User: The target is a ricin B lectin domain-containing protein from Mycena metata, possibly just one domain of it, and the binder is a 69-residue minibinder.

Target: MHSFTKLINFALCALSTLDTANCATKFVSQGELLPIQPTNEGLAGTQLVNVGFNGALFALPAGDVLLEKGNTGQNDFGVWEKNDLEDETYVFKNSATGWYVATTGDNDHLLVAPGEAPAVFRVTQDSTNNRTYIIQLIDENLVWEATLIGESQTLGRVVLRPDTGSSSQRWKFVTV

Starting binder: MSEKFIKKSGGFSLEMMEDIVERAAKNMPNHPNFDELLEKFAKFMEEYFIDEVVEEFVEVIKKTKEEAQ

A model of the two together, with the target as the first chain:
């Protein structure tokens, strides 16, 4: 198995900064010129696991909020801080980016991107299972629902829809 | 404690990955911890995407950079 991390680092850095010489020095020419160590000691957040997908939610620096059926593996972009406001209301922060969950302007689906104002959600227990929760957009009759993207059989996103009782609208919080 | 089989994702198309990377590259440079975020995202791509797709993505980036120079 080839490791492409250094090449991916170089490619992303070059694409982002247009400073290929600096990026090559950082990630290619001398191996690891900067000691980069795993530093997320004491991940103080949670995974958000969709019951229907059995999949852990993650958000990429592109702004997409995604999950995969059957994949509850931990990754840096799948750690969330559920920040309590008042009266069972919360904002959700992605620990890797520091950005908050927001909604598209038409309230169709979730995104996590820089410059977006945090959306506020109400979290209540599912009456039929006290270990699962319903996450509702405040002031709207819309809850988080995992749904497949396009023609994918596994990759989903989170849309906002009326609650139908579906397991795709039920969530677990798993301390990391 | 719930435990599940973990495997690399095959759910991202090449077109999706290209779009995701381009938007990520737009968002990340202004982040106060850009180098750390970039490292995390690169590790995510390598661990989460299948190798054949990652290899093609890296080659597309290399060709795009060479043509821009």
């Amino acid at each position: 198995m080839h490791s492409f991390t250094k090449l991916i680092n170089f490619a992303l850095c070059a694409l982002s900064t247009l400073d290929t010489a600096n990026c090559a020095t950082k990630f290619v020419s001398q191996g690891e010129l900067l000691p980069i160590q795993p530093t997320n000691e004491g991940l103080a957040g949670t995974q958000l696991v969709n019951v229907g997908f059995n999949g852990a939610l993650f958000a990429l620096p592109a702004g997409d909020v995604l999950l995969e059926k059957g994949n509850t593996g931990q990754n840096d972009f799948g750690v969330w801080e559920k920040n309590d406001l008042e009266d069972e209301t919360y904002v959700f922060k992605n620990s890797a980016t520091g950005w908050y969950v927001a909604t598209t302007g038409d309230n169709d689906h979730l995104l996590v991107a820089p410059g977006e104002a945090p959306a506020v959600f109400r979290v209540t227990q599912d009456s039929t299972n006290n270990r699962t929760y319903i996450i509702q957009l405040i002031d709207e009759n819309l809850v988080w629902e995992a749904t497949l993207i396009g023609e994918s059989q596994t990759l989903g996103r989170v849309v906002l829809r009326p609650d139908t009782g579906s397991s795709s609208q039920r969530w677990k919080f798993v301390t990391v | 404690m719930s435990e599940k089989f973990i495997k690399k994702s095959g759910g991202f198309s090449l077109e999706m990955m290209e779009d995701i990377v381009e938007r990520a590259a737009k968002n990340m440079p202004n982040h106060p911890n850009f180098d750390e975020l970039l490292e995390k995202f690169a590790k995510f791509m390598e661990e989460y995407f299948i190798d054949e797709v990652v290899e093609e993505f890296v080659e597309v980036i290399k060709k795009t950079k060479e043509e821009a120079q």

What is the site like?

Advisor: The target offers hydrophobic strand residues, Phe58, Leu60, Leu66 and Leu155, near loops bearing Pro61, Ala62, Phe77 and Trp99. Its Asp64 and Glu68 add negative charge. The binder has three helices, and the starting design also reaches the target's N-terminal stretch. All structures and binding changes here are computed, not measured.

User: The first mutant swaps Ile20 to Trp and Val54 to Leu. In the parent, Ile20 in helix 1 rests on the target's Leu60 and Ala62, and Val54 in helix 3 on its Phe4 and Ile8. What happens?

Advisor: Predicted affinity decreases, so the parent stays. Trp20 keeps the same partners, while Leu54 loses Ile8. The extra bulk may fit poorly, but either swap could be responsible.

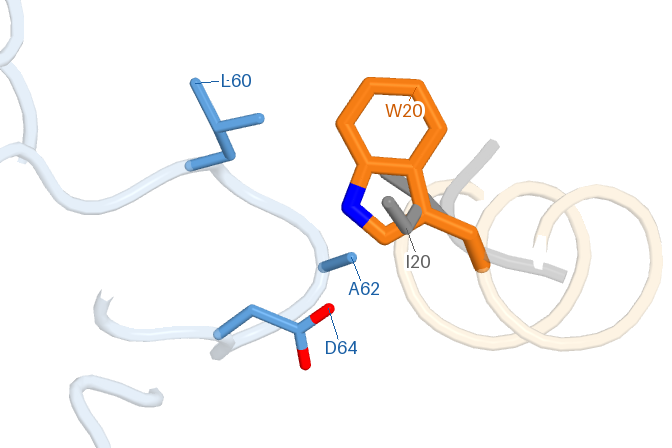
Ile20 to Trp near the target's Leu60, Ala62 and Asp64, with the old side chain gray, the new one orange and target residues blue. Here and below, any dashes link polar atoms that lie close in one sampled model; only those that persist from model to model count as bonds in the text.

User: What about Phe5 to Tyr, in the opening loop, with Glu18 to Ala, in helix 1? Neither old residue touches the target consistently.

Advisor: Predicted affinity increases, and this mutant becomes the parent. Neither new residue makes a lasting contact. The pose shifts, bringing binder Met16 against target Ile149 and binder Leu37 against target Pro61, while contacts with the target's Leu15 and Ser16 go. The benefit seems indirect and can't be assigned to one swap.

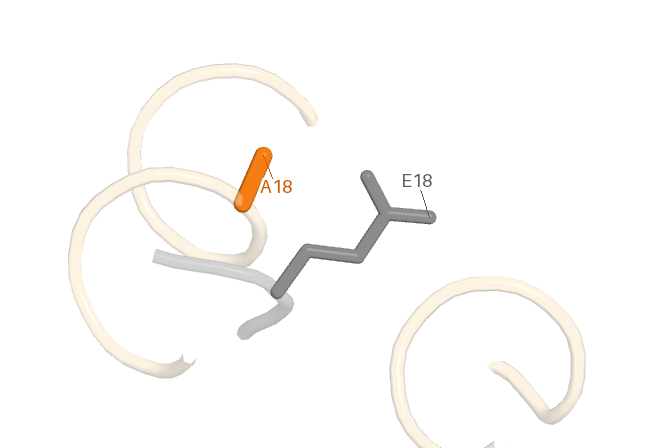
Glu18 to Ala, with no target residue close enough to draw.

User: And Ala24 to Leu? This helix 1 alanine sits against the target's Pro61 and Ala62.

Advisor: Predicted affinity decreases sharply. Leu24 touches the same residues, but the binder moves, and its His31 and Lys40 lose their packing against target Thr97 and Asp76. A methyl group probably lets the helix lie closer to this loop than leucine can.

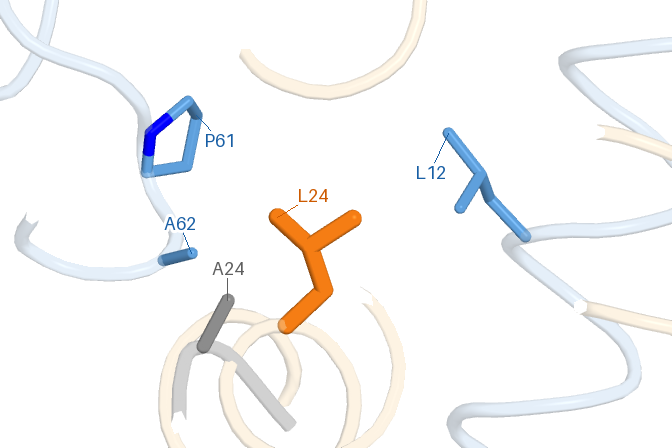
Ala24 to Leu beside the target's Leu12, Pro61 and Ala62.

User: In helix 2, Phe41 contacts the target's Pro61 and Phe77, and Phe44 its Phe58, Leu60 and Phe77. How do Phe41 to Tyr and Phe44 to Leu fare together?

Advisor: Predicted affinity is about unchanged, and the parent is kept. Tyr41 preserves the ring and its partners, while Leu44 meets target Asn75 and Phe77. In the shifted pose, binder Tyr48 gains a hydrogen bond to target Glu68, which may offset lost hydrophobic contacts.

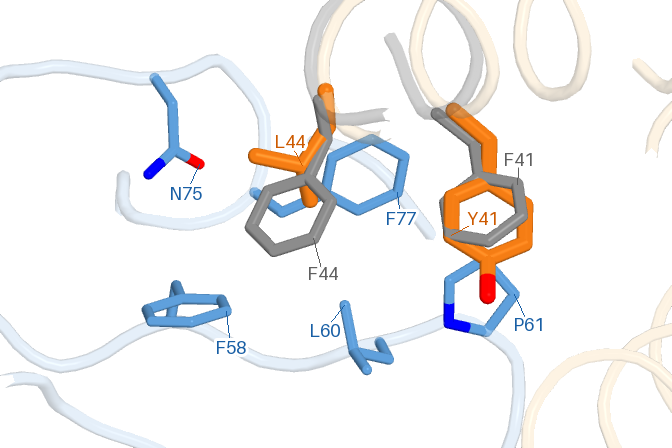
Phe41 to Tyr and Phe44 to Leu by the target's Phe58, Leu60, Pro61, Asn75 and Phe77, with the parent overlaid on the new pose.

User: What does Leu38 to Gln do? In this parent, that helix 2 leucine has no stable target contact.

Advisor: It decreases predicted affinity. Gln38 only grazes the target's Ala14, and binder Met16 leaves target Ile149 as the pose moves. The contacts explain little, though leucine may support the binder's own packing.

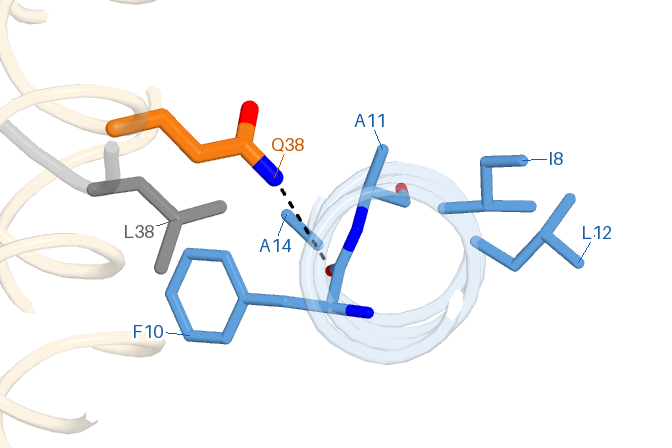
Leu38 to Gln near the target's Ile8, Phe10, Ala11, Leu12 and Ala14.

User: Next is Arg23 to His with Lys62 to Leu. Arg23, in helix 1, lies against target Ala62, hydrogen-bonds to its backbone and forms a salt bridge with target Asp64. Lys62, in helix 3, has no regular target partner.

Advisor: There is a large decrease in predicted affinity, and the mutant can't be placed reliably. Histidine is shorter than arginine and mostly neutral, so losing the salt bridge is a plausible cause, although Leu62 may contribute.

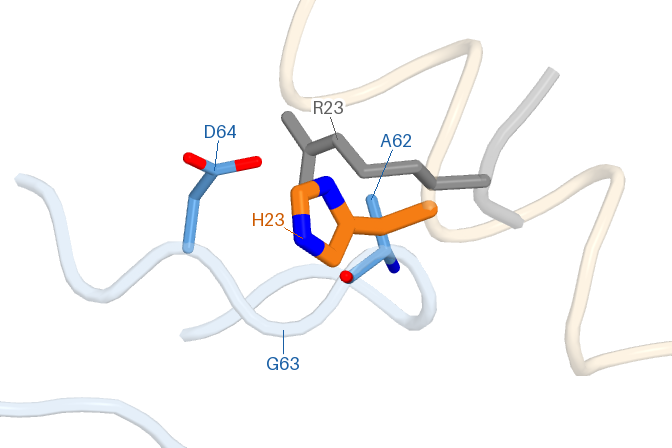
Arg23 to His, overlaid on the parent's pose, by the target's Ala62, Gly63 and Asp64.

User: How about Gly10 to Ala and Phe12 to Gln, in the opening loop? Gly10 brushes the target's Thr154, and Phe12 lies on its Leu66 and Leu155.

Advisor: Predicted affinity decreases. Neither replacement holds a target contact, and the pose shifts. A polar amide is probably a poor substitute for a ring against those leucines, but losing glycine's flexibility could matter too.

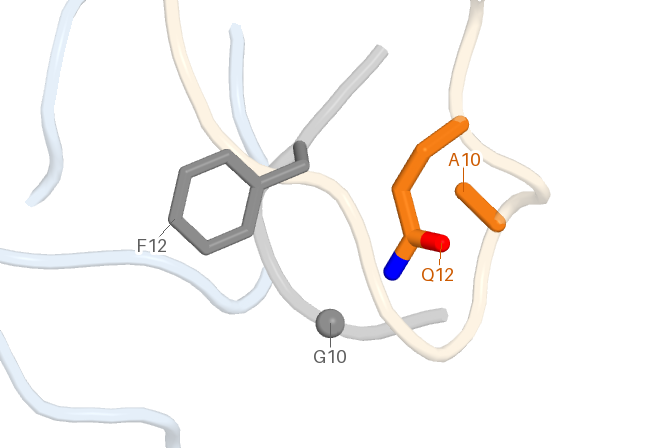
Gly10 to Ala and Phe12 to Gln, with the parent overlaid on the new pose and no target residue close enough to draw.

User: And Arg23 to Phe alone, at the position that meets the target's Ala62 and Asp64?

Advisor: Predicted affinity decreases steeply, with no dependable pose. This swap isolates Arg23. A phenyl ring supplies neither positive charge nor a hydrogen-bond donor, which this spot appears to need.

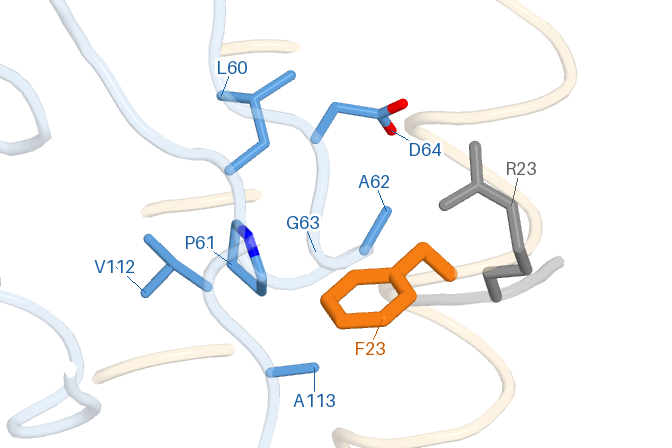
Arg23 to Phe, overlaid on the parent's pose, among target residues including Ala62, Gly63 and Asp64.

User: What of Ala24 to Tyr with Met45 to Thr? Ala24 touches target Pro61 and Ala62, while Met45, in helix 2, has no lasting target contact in this parent.

Advisor: A large decrease in predicted affinity follows, and the binder's position is uncertain. Tyrosine likely crowds the target loop, as leucine seemed to, though Thr45's part can't be separated.

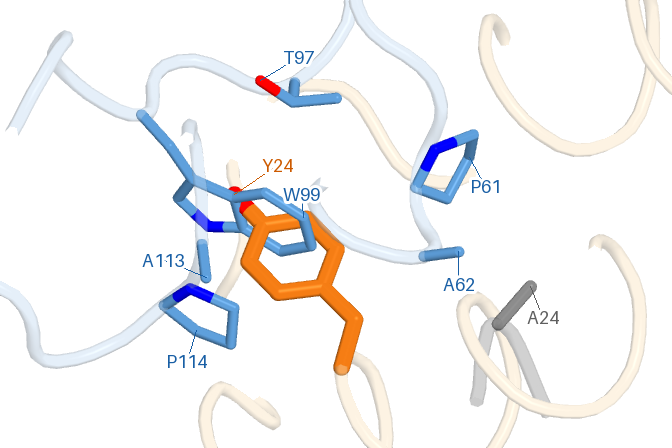
Ala24 to Tyr, overlaid on the parent's pose, near target residues including Pro61, Ala62 and Trp99.

User: Suppose the only swap is Phe44 to Ala, at the ring lying on the target's Phe58, Leu60 and Phe77.

Advisor: Predicted affinity stays roughly level, and the parent remains. Ala44 keeps only Phe77. As the pose shifts, binder Lys8 forms a salt bridge with target Glu68, and the binder's Gly10 backbone hydrogen-bonds to target Ser152 and Thr154. These may compensate, so even a well-packed ring can be dispensable.

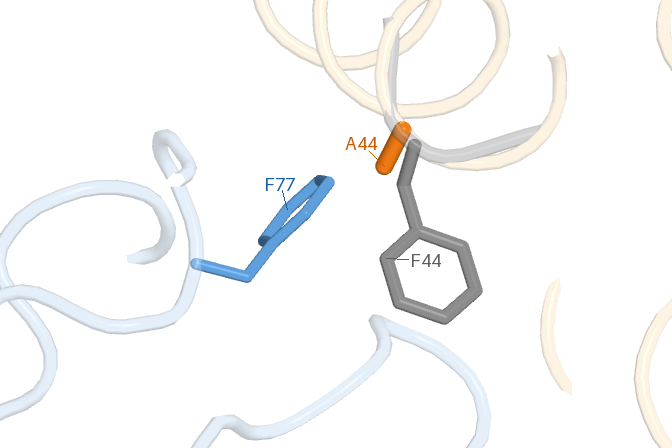
Phe44 to Ala beside the target's Phe77, with the parent overlaid on the new pose.

User: What about Arg23 to Asn with Ala24 to Val? Both old residues touch target Ala62, with Arg23 also reaching Asp64 and Ala24 reaching Pro61.

Advisor: Predicted affinity decreases greatly. The binder adopts a different pose, where neither new residue keeps a target contact. Asparagine lacks arginine's reach and charge, and valine adds a branch in a tight space, so both could contribute.

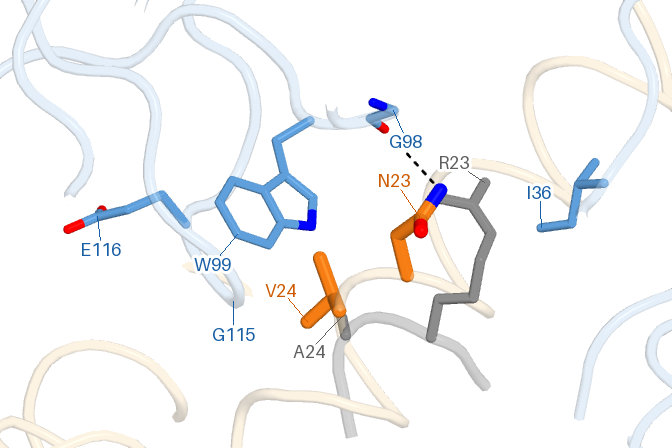
Arg23 to Asn and Ala24 to Val near target residues including Gly98, Trp99 and Glu116, with the parent overlaid on the new pose.

User: And Gly11 to Asp with Phe41 to Gly? Gly11, in the opening loop, skims the target's Ser152, Thr154 and Leu155, and Phe41 rests on its Pro61 and Phe77.

Advisor: The decrease in predicted affinity is large. Asp11 hydrogen-bonds to Ser152, but Gly41 hardly reaches the ring's former partners, and binder Ile20, Arg23 and Ala24 lose contacts with the target's Pro61–Ala62 loop. Glycine may leave a cavity and weaken helix 2, though neither swap is tested alone.

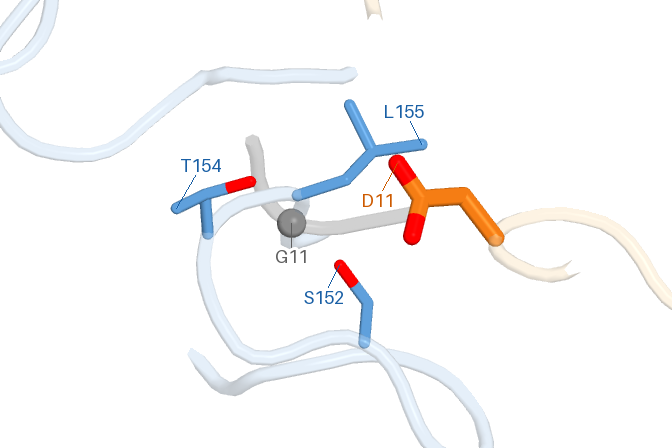
Gly11 to Asp by the target's Ser152, Thr154 and Leu155, with the parent overlaid on the new pose.

User: How does Arg23 to Tyr fare with Glu46 to Gln? Arg23 engages target Ala62 and Asp64, while Glu46, in helix 2, has no consistent target contact in this parent.

Advisor: Predicted affinity decreases markedly, and no trustworthy pose emerges. Tyrosine can donate a hydrogen bond but has no positive charge to offer Asp64. That fits the other Arg23 swaps, although Gln46's effect is unknown.

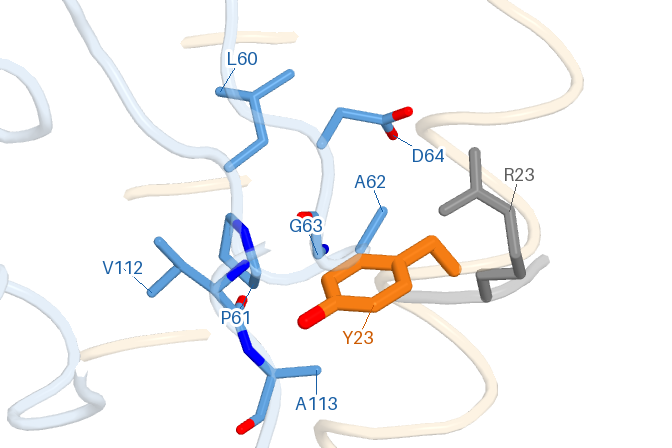
Arg23 to Tyr, overlaid on the parent's pose, among target residues including Ala62, Gly63 and Asp64.

User: What about Ala24 to Phe with Phe41 to Val? Both old residues touch target Pro61, with Ala24 also on Ala62 and Phe41 on Phe77.

Advisor: This mutant shows a steep decrease in predicted affinity and has no reliable placement. Phe24 probably overfills its space, and Val41 may be too short to fill its own.

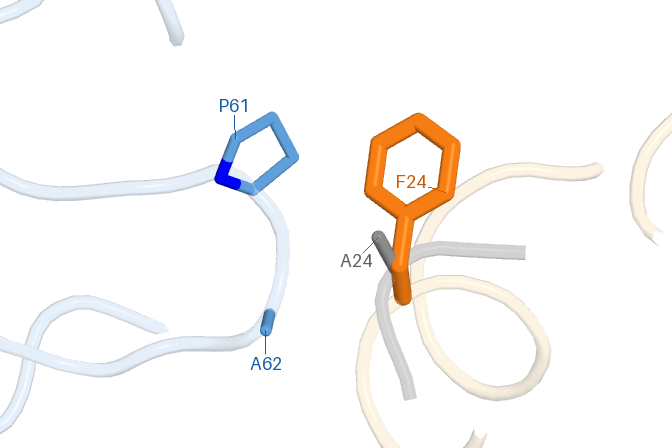
Ala24 to Phe, overlaid on the parent's pose, against the target's Pro61 and Ala62.

User: And Ala24 to Asn with Leu37 to Arg? Ala24 meets target Pro61 and Ala62, and Leu37, in helix 2, nestles among the target's Pro61, Phe77 and Thr97.

Advisor: Predicted affinity decreases substantially, leaving the pose unresolved. Both swaps put larger, polar groups against a mostly nonpolar surface, and either could be the cause.

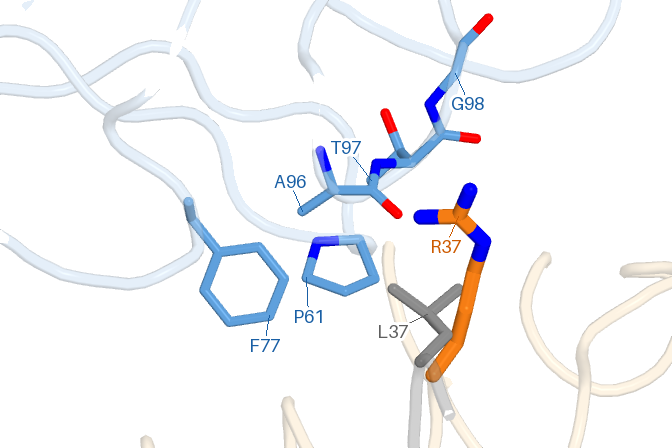
Leu37 to Arg, overlaid on the parent's pose, near target residues including Pro61, Phe77 and Thr97.

User: What happens with Val21 to Thr? That helix 1 valine makes no sustained target contact.

Advisor: Predicted affinity increases, making this mutant the new parent. Thr21 also stays off the target. With a shift in pose, binder Phe44 reaches target Asn75 and binder Tyr48 hydrogen-bonds to target Glu68, while binder Met16 loses target Ile149. Similar gains appear in mutants that don't improve, so the contacts leave this result unexplained.

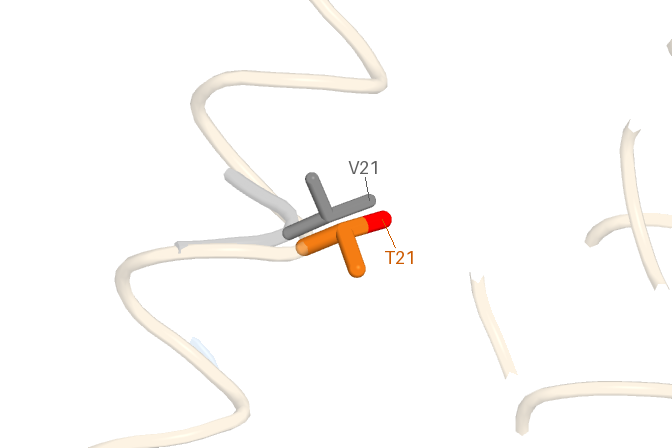
Val21 to Thr, with no target residue close enough to draw.

User: Which design is best overall?

Advisor: That mutant, which carries Phe5 to Tyr, Glu18 to Ala and Val21 to Thr. Its interface is confidently modelled, and its predicted affinity is far above the starting design's.

Final binder: MSEKYIKKSGGFSLEMMADITERAAKNMPNHPNFDELLEKFAKFMEEYFIDEVVEEFVEVIKKTKEEAQ

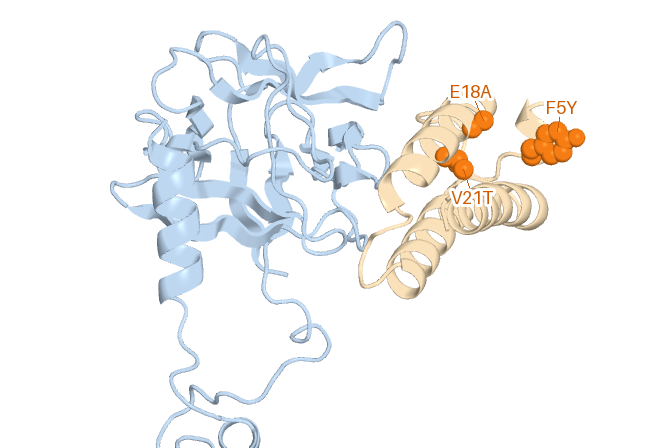
The final complex, with the target pale blue, the binder pale orange and side chains that differ from the start as orange spheres.

User: So what does this target want from a binder?

Advisor: Most clearly, the predictions favor a long, positive arginine at binder position 23, facing target Asp64, and a small alanine at 24, against target Pro61 and Ala62. Beside them, binder Asn27 and His31 hydrogen-bond to the target's backbone and lie against its Trp99, though neither is varied.

Paired swaps suggest keeping binder Phe12 on the target's Leu66 and Leu155, Ile20 on its Leu60, and Leu37 and an aromatic ring at 41 on its Pro61 and Phe77. Binder position 44 tolerates smaller side chains. Away from direct contact, the predictions favor Thr21, Leu38 and the Tyr5 and Ala18 pair.

They argue against uncharged replacements for Arg23, anything larger than alanine at 24 and glutamine at 38, and more tentatively against polar side chains at 12 or 37 and small ones at 41.